The target was a nuclear transport factor 2 family protein from Gammaproteobacteria, or possibly one domain of it: MKSGMFEPTKEQQQEIYDWFAKYDELTKAFKFEAMADRGLFPMYVITDDSTGNGVTRTWSRNDFITSMKSAMENTPEDIEYNMTRTPYMINANVAIVLTEWRPQKDSDEGALKYADVLLKENGDWRFQTMIQGGWGDFL

The starting binder was this nanobody: QVQLQESGGGLVQPGGSLRLSCAASGFTFNFVTMRWYRQAPGEEREFVAFIDSSGSTTNYADSVKGRFTISRDNGKNTLYLQMNSLKPEDTAVYFCVANGIQGLMSWGQGTQVTVSS

Modelled complex:
Amino acid sequence: MKSGMFEPTKEQQQEIYDWFAKYDELTKAFKFEAMADRGLFPMYVITDDSTGNGVTRTWSRNDFITSMKSAMENTPEDIEYNMTRTPYMINANVAIVLTEWRPQKDSDEGALKYADVLLKENGDWRFQTMIQGGWGDFL
Amino acid sequence: QVQLQESGGGLVQPGGSLRLSCAASGFTFNFVTMRWYRQAPGEEREFVAFIDSSGSTTNYADSVKGRFTISRDNGKNTLYLQMNSLKPEDTAVYFCVANGIQGLMSWGQGTQVTVSS
């Protein structure tokens, strides 16, 4: 019995993995303007705050750059970001990507997770929404 | 801007103890996952310990389990690392680390711990 749910091809999933590999290279190189080129603005941020409430905000391009610079304060150039990404494609043009980040490869100790919503614009993927807990008081 | 300032490092004999502190500002401390990393000369930085925002969940690298204790005082915006039964292989610069958005990390300047006779 065939489901009506979209089932991505291996190539469609690989497109997202390759997109993130390039984004991660930009992050490691502190290319904040190029990282921002990978976003749609206003970008949505979904989080919660210290009062236990869900929070939604929008970021301008400058808000994104400022936030990424702050999040990487004094980061060494050779730091490893051990990430596992799982794309959940709604269709060929809309995806939710879950990321599991680990401080040590192949260990869940100290691990955390976050998610991003990507949209395709003129053939290129862009961040539309970033989802992570604990950021509402920074917004 | 995120600021992390470590203190409490120094020279100690094997078997001794030290308590590291990290004063945090520029973010809502009680809402952020905090970590300790260390770097020995000529080595890559390695994860030491993790504590979630409430302080209820902690994890440790195998090399320090049972000897080190991470804790936090959210009323004072301070992260701690109690280091007991210190060994020469614990000699390193110790870094206070705050996790930001998308697993990115903000780092302190580091404090030197030297375990030597």

We number both chains sequentially, without any antibody scheme. The site on the target combined a helical stretch around Met68 and Ala71, strands carrying Trp101, Tyr114, Asp116 and Gln132, and the surrounding loops. The nanobody's CDR3 lay against the helix and strands, CDR1 reached the target's Asp48 to Ser50 and Phe138, and CDR2 met the target's Glu109 and Gly110.

Every structure here was computed, and every verdict on binding is a prediction from those models, never a measurement. Each candidate made one or two changes to the nanobody and was compared with the running best, initially the starting design.

## Candidate 1: positions 27 and 106

We began with Phe27 to Arg in CDR1 and Ser106 to Asp in CDR3. Predicted binding stayed about level. Phe27 had rested against the target's Phe138, whereas arginine only grazed Asp137. Aspartate gave up serine's hydrogen bonds to the backbone of the target's Ser70 and Ala71. New packing elsewhere, including binder Ile101 against target Ala71, may have compensated. We kept the starting design.

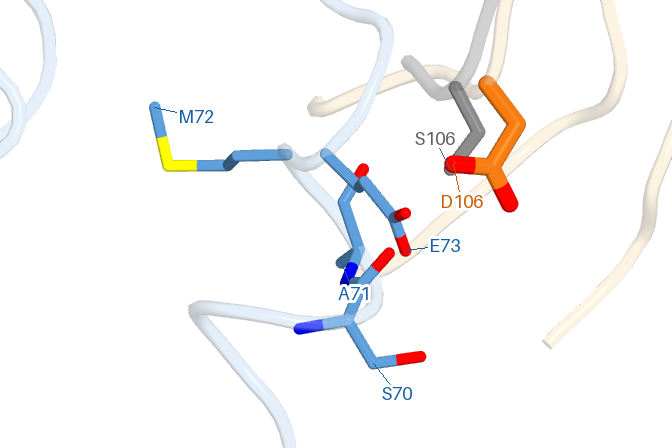
Ser106 to Asp beside the target's Ser70, Ala71 and Glu73, with the old side chain gray, the new one orange and target residues blue. Only one of the repeated predictions is pictured each time, with dashes for its possible hydrogen bonds; the text counts only contacts that most of the models share.

## Candidate 2: position 104

Leu104 to Val, in CDR3, was predicted to weaken binding. Leucine had nestled against the target's Ala71, Met72 and Tyr81. Valine is also hydrophobic, but shorter, and perhaps fitted that surface less well. That remained a guess, since the new complex could not be modeled reliably.

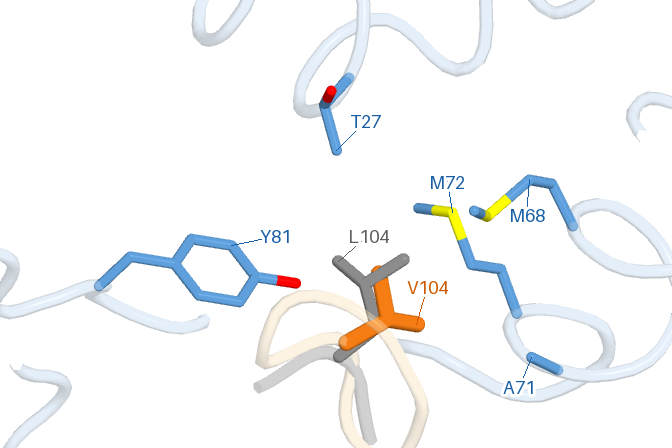
Leu104 to Val near the target's Ala71, Met72 and Tyr81.

## Candidate 3: position 35

Arg35 to Lys, in CDR1, came out behind in the prediction. Arginine had lain against the target's Trp101 while hydrogen bonding to the Gly110 backbone. Lysine keeps the charge but lacks the flat guanidinium group, which may have served both roles. Its own placement was too uncertain to interpret.

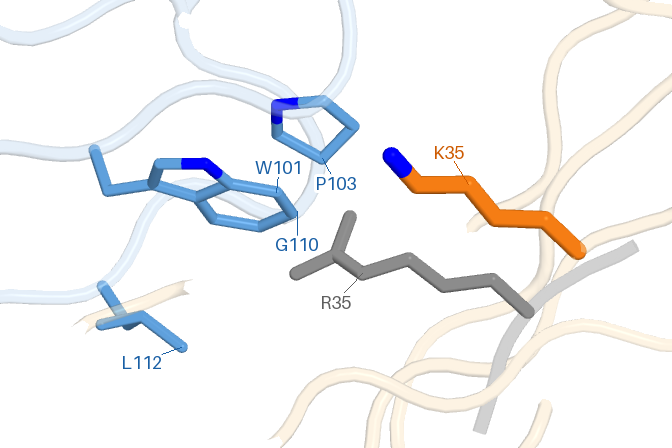
Arg35 to Lys near the target's Trp101 and Gly110.

## Candidate 4: position 105

For Met105 to Trp, in CDR3, the predicted effect was negative. Methionine had touched the target's Ile79 and Trp101, while its backbone bonded to Ala71 and Thr75. A large, rigid ring might have crowded that arrangement, although the model gave no dependable structure to check.

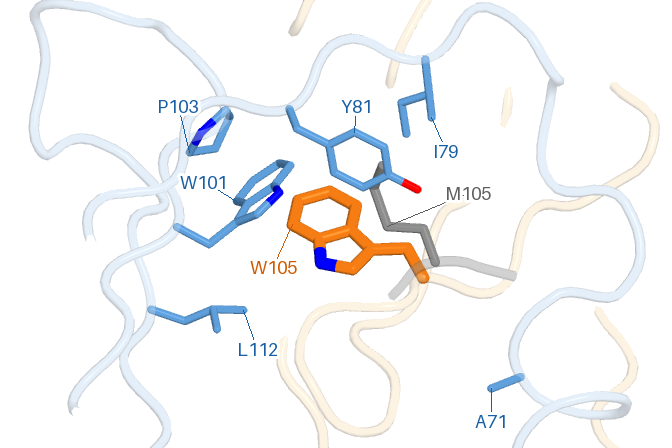
Met105 to Trp among the target's Ala71, Ile79, Tyr81 and Trp101.

## Candidate 5: position 59

Asn59 to Arg, in CDR2, was predicted to diminish binding. Arginine formed a salt bridge with the target's Glu109, but asparagine's hydrogen bond to the Gly110 backbone disappeared. The binder's Lys65 already paired with that glutamate, so another positive charge perhaps added too little to repay the loss.

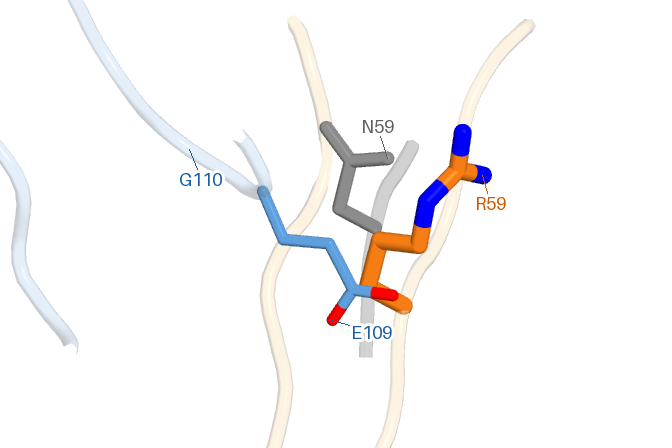
Asn59 to Arg beside the target's Glu109 and Gly110.

## Candidate 6: position 29

Phe29 to Ser, in CDR1, came out ahead in the prediction. Neither side chain made lasting contact with the target. Far along the chain, the binder's Gly108 gained a backbone hydrogen bond to the target's Asn74, but the contacts offered no clear explanation. This became the running best, and Ser29 was carried forward.

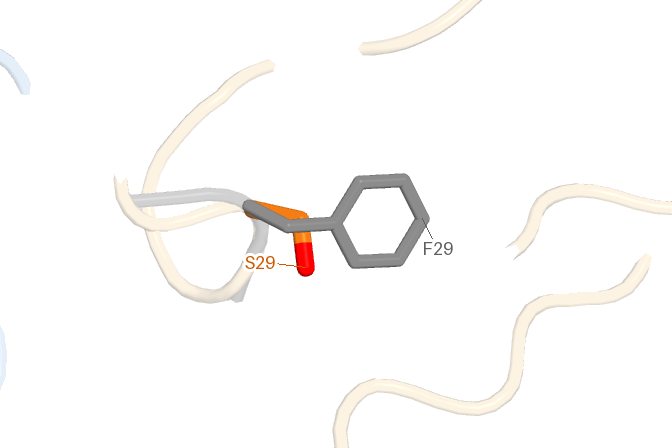
Phe29 to Ser, with no target residue near enough to draw.

## Candidate 7: position 105

Met105 to Asn made little difference to predicted binding. Asparagine lost the packing against the target's Trp101 but preserved the backbone bonds to Ala71 and Thr75. Taken with the tryptophan result, this suggested that an undisturbed backbone mattered more here than a hydrophobic side chain. Methionine stayed.

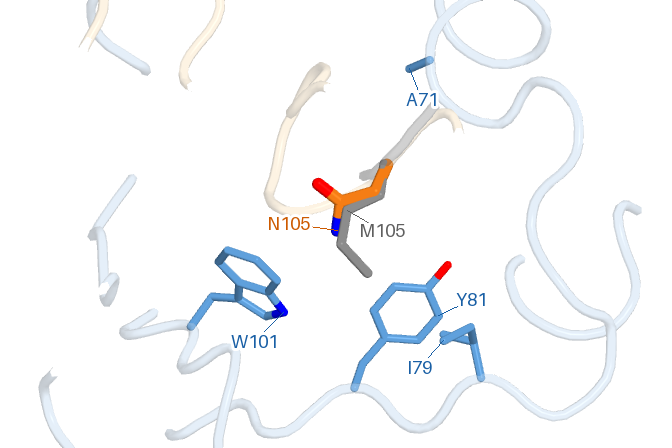
Met105 to Asn among the target's Ala71, Ile79, Tyr81 and Trp101.

## Candidate 8: position 102

Gln102 to Ala, in CDR3, was predicted to weaken binding sharply. Glutamine had reached along the target's Tyr114 and Met130 to hydrogen bond with Asp116. Alanine still made backbone bonds and touched Tyr114 and Trp135, but reached neither Met130 nor Asp116. The likely cost was leaving that carboxylate without its partner in an otherwise rather nonpolar setting.

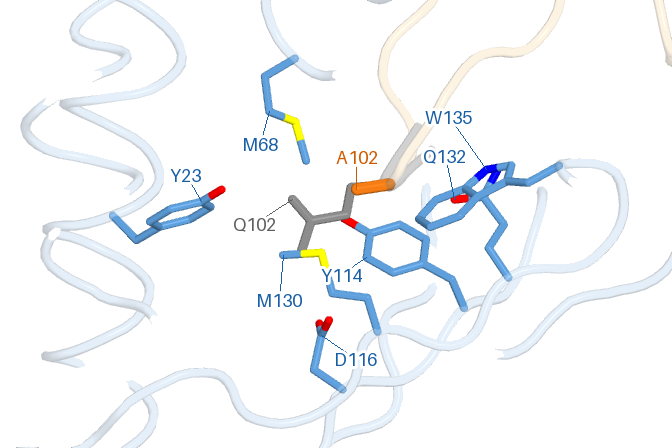
Gln102 to Ala near the target's Tyr114, Asp116, Met130 and Gln132.

## Candidate 9: positions 100 and 105

Together, Gly100 to Asn and Met105 to Leu, both in CDR3, came out behind in the prediction. Asn100 kept glycine's backbone bond to the target's Gln132 and added contacts with Ala71 and Trp135. Leu105 still touched the target's Trp101 but lost the backbone bond to Ala71, and binder Arg45 lost a salt bridge with target Asp78. Either change could have been responsible.

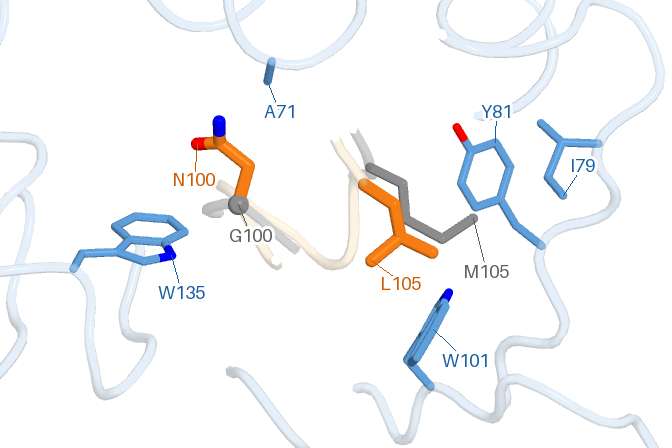
Met105 to Leu and Gly100 to Asn near the target's Ala71, Trp101 and Trp135.

## Candidate 10: position 99

With Asn99 to His, in CDR3, the predicted effect was roughly neutral. Asparagine had only brushed the target's Trp101 and Leu112, whereas the histidine ring settled against both. The closer contact brought no evident advantage, and the running best stood.

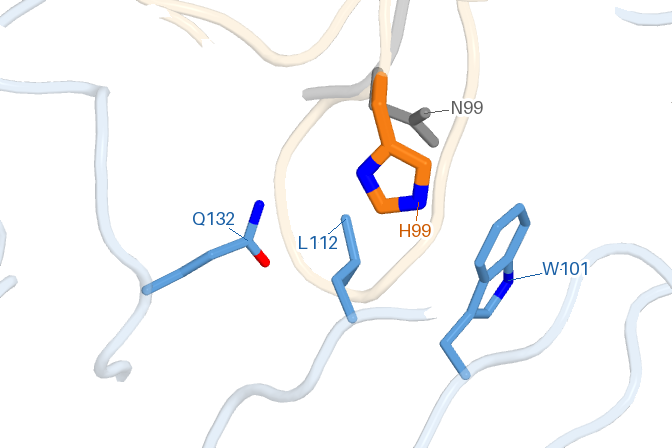
Asn99 to His beside the target's Trp101 and Leu112.

## Candidate 11: positions 31 and 101

Phe31 to Glu in CDR1, with Ile101 to Met in CDR3, was predicted to diminish binding. Phenylalanine had covered the target's Asp49, Ser50 and Gly134. Glutamate bonded to the Ser50 backbone but brought negative charge close to Asp48. Meanwhile, methionine left the target's Trp59 and Met68 for Met130 and Gln132, keeping Trp135. Repulsion and displaced packing were both plausible causes.

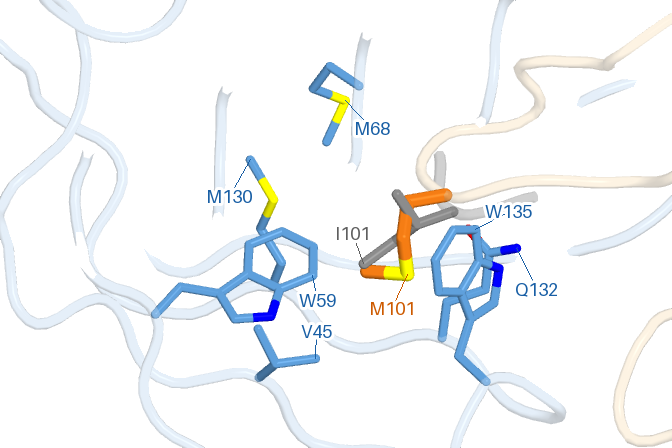
Ile101 to Met among the target's Trp59, Met68, Met130 and Trp135.

## Candidate 12: positions 100 and 106

The predicted effect of Gly100 to Pro with Ser106 to Met was negative. Proline touched the target's Ala71, and the backbone bond at that position moved from Gln132 to Trp135. Methionine also touched Ala71 but lacked serine's hydroxyl for bonding to the target's backbone. A stiffer loop or those lost bonds might have hurt, and the pair could not tell us which.

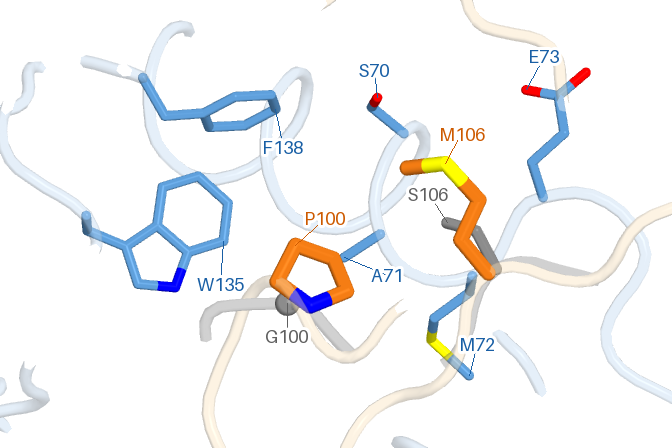
Ser106 to Met and Gly100 to Pro near the target's Ser70, Ala71 and Trp135.

## Candidate 13: positions 27 and 103

Phe27 to Arg, now with Gly103 to Ile in CDR3, was predicted to strengthen binding. Arginine kept contact with the target's Phe138 and added a hydrogen bond to Ser70. Glycine had hardly reached the target, but isoleucine packed against its Thr27, Tyr81, Met83 and Trp101. Filling that largely nonpolar hollow was an appealing explanation, though neither change was tested alone. Both entered the running best, even as binder Gly100 and Ser106 lost some hydrogen bonds.

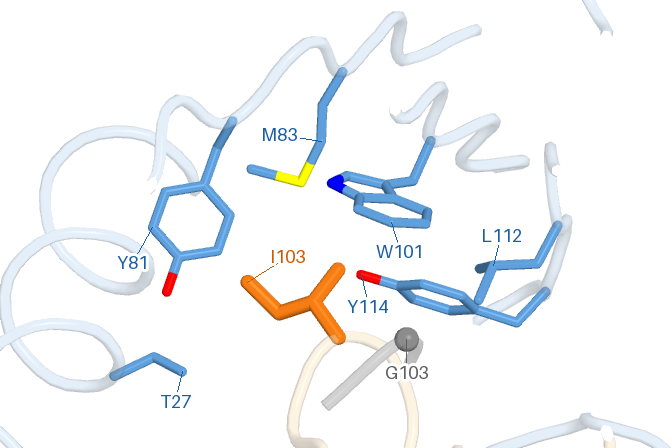
Gly103 to Ile among the target's Thr27, Tyr81, Met83 and Trp101.

## Candidate 14: position 104

Leu104 to Phe came out behind in the prediction. The ring reached the target's Thr27, Thr75 and Tyr81 but abandoned leucine's contact with Met68. Nearby, binder Gln102 lost its bond to target Asp116, so the extra bulk may have shifted the loop. With valine also predicted to be weaker, leucine's size and shape seemed to suit this spot.

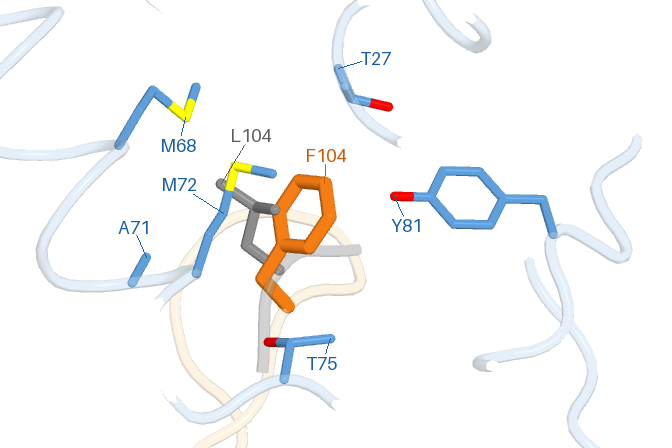
Leu104 to Phe among the target's Thr27, Met68, Ala71, Met72 and Tyr81.

## Candidate 15: positions 50 and 100

Phe50 to Leu in CDR2, with Gly100 to Phe, was predicted to weaken binding. Leucine retained contact with the target's Gly110. The new ring at 100 met the target's Ala71 and Phe138, but binder Phe31 lost its packing on target Asp48, Asp49 and Ser50. Every replacement of Gly100 had accompanied a predicted decline, suggesting limited room, though always alongside another change.

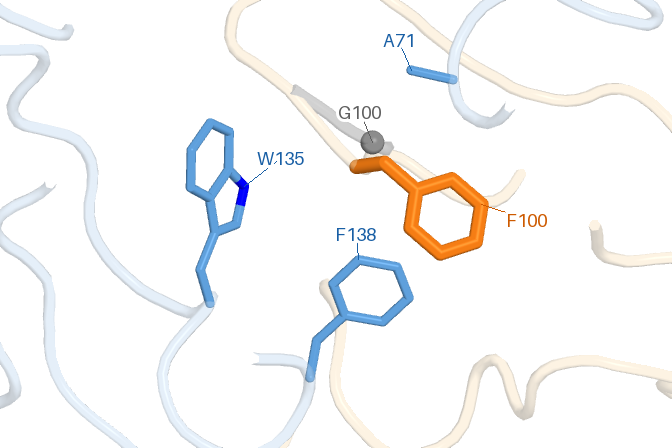
Gly100 to Phe near the target's Ala71, Trp135 and Phe138.

## Candidate 16: positions 29 and 31

Ser29 to Tyr and Phe31 to Tyr left predicted binding essentially unchanged. Position 29 still had no stable target contact. Tyr31 preserved the ring's packing and added a hydrogen bond to the target's Asp48, perhaps gaining no more than it cost to displace water. Neither change was kept.

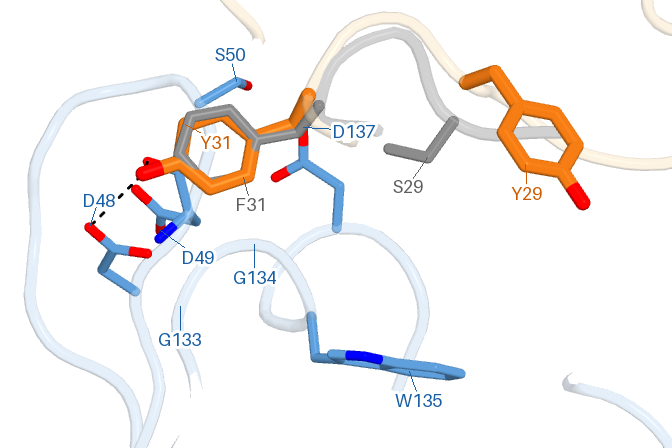
Phe31 to Tyr and Ser29 to Tyr, with the target's Asp48, Asp49, Ser50 and Gly134.

## Candidate 17: position 99

Asn99 to Pro came out far behind in the prediction. Asparagine had only skimmed the target's Leu112 and Gln132, and proline made no lasting contact. Further along, binder Leu104 lost target Met68, and binder Trp107 lost its backbone bond to target Glu73. Since histidine had been tolerated, proline's constrained backbone probably disturbed the shape of CDR3.

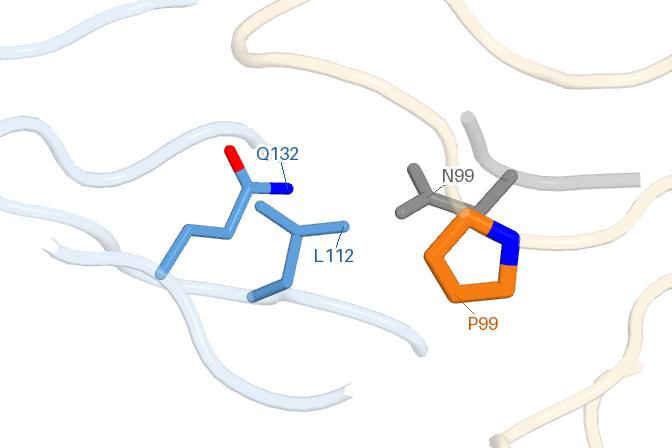
Asn99 to Pro near the target's Leu112 and Gln132.

## Candidate 18: positions 31 and 101

Phe31 to Arg with Ile101 to Phe finished about even in the prediction. Arginine traded packing on the target's Asp48, Asp49 and Gly134 for a salt bridge with Asp137. Phe101 kept isoleucine's partners, including the target's Trp59, Met68 and Trp135, and added Phe138, which binder Arg27 released. Gains and losses may have balanced, and the running best remained.

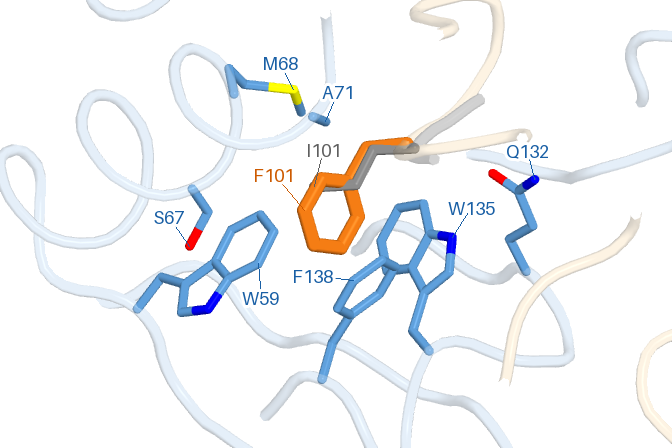
Ile101 to Phe among the target's Trp59, Met68, Trp135 and Phe138.

## What the predictions favored

The overall best was candidate 13, carrying Phe27 to Arg, Phe29 to Ser and Gly103 to Ile. It came out far ahead of the start in the prediction, with a confidently modeled interface.

Its sequence was: QVQLQESGGGLVQPGGSLRLSCAASGRTSNFVTMRWYRQAPGEEREFVAFIDSSGSTTNYADSVKGRFTISRDNGKNTLYLQMNSLKPEDTAVYFCVANGIQILMSWGQGTQVTVSS

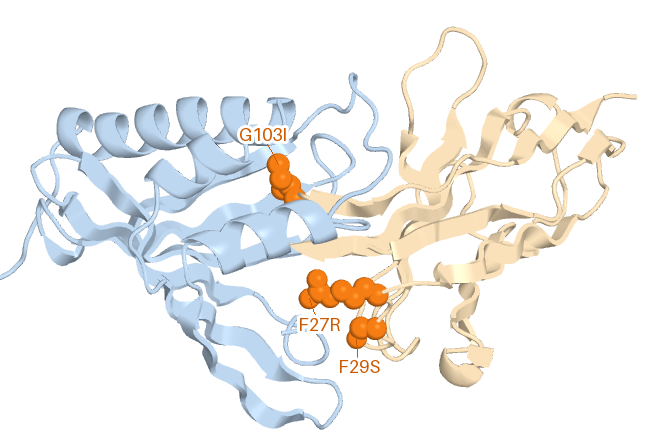
The whole final complex, with the target pale blue, the binder pale orange and the side chains that differ from the start as orange spheres.

For this target, the predictions favored a CDR3 that placed hydrophobic side chains around a well-aimed polar one. That meant Ile or possibly Phe at 101 against the target's Trp59, Met68 and Trp135, Ile at 103 against Tyr81, Met83 and Trp101, and Leu at 104 against Met68, Ala71 and Met72. Among them, Gln102 supplied the hydrogen bond to the target's Asp116. Gly remained the safest choice at 100, while binder positions 105 and 107 held the target's Ala71 to Thr75 stretch through backbone bonds.

Around that core, the models favored Arg35 and Asn59 bonding to the target's Gly110 backbone, and accepted an aromatic or Arg at 31 beside the target's aspartates. Arg27 helped only as part of a pair, and Ser29 for reasons that stayed unclear.

The predictions argued against proline at 99, trimming Gln102, resizing Leu104 and tryptophan at 105, and more tentatively against negative charge at 31. An added contact was seldom enough when it displaced one the binder already had.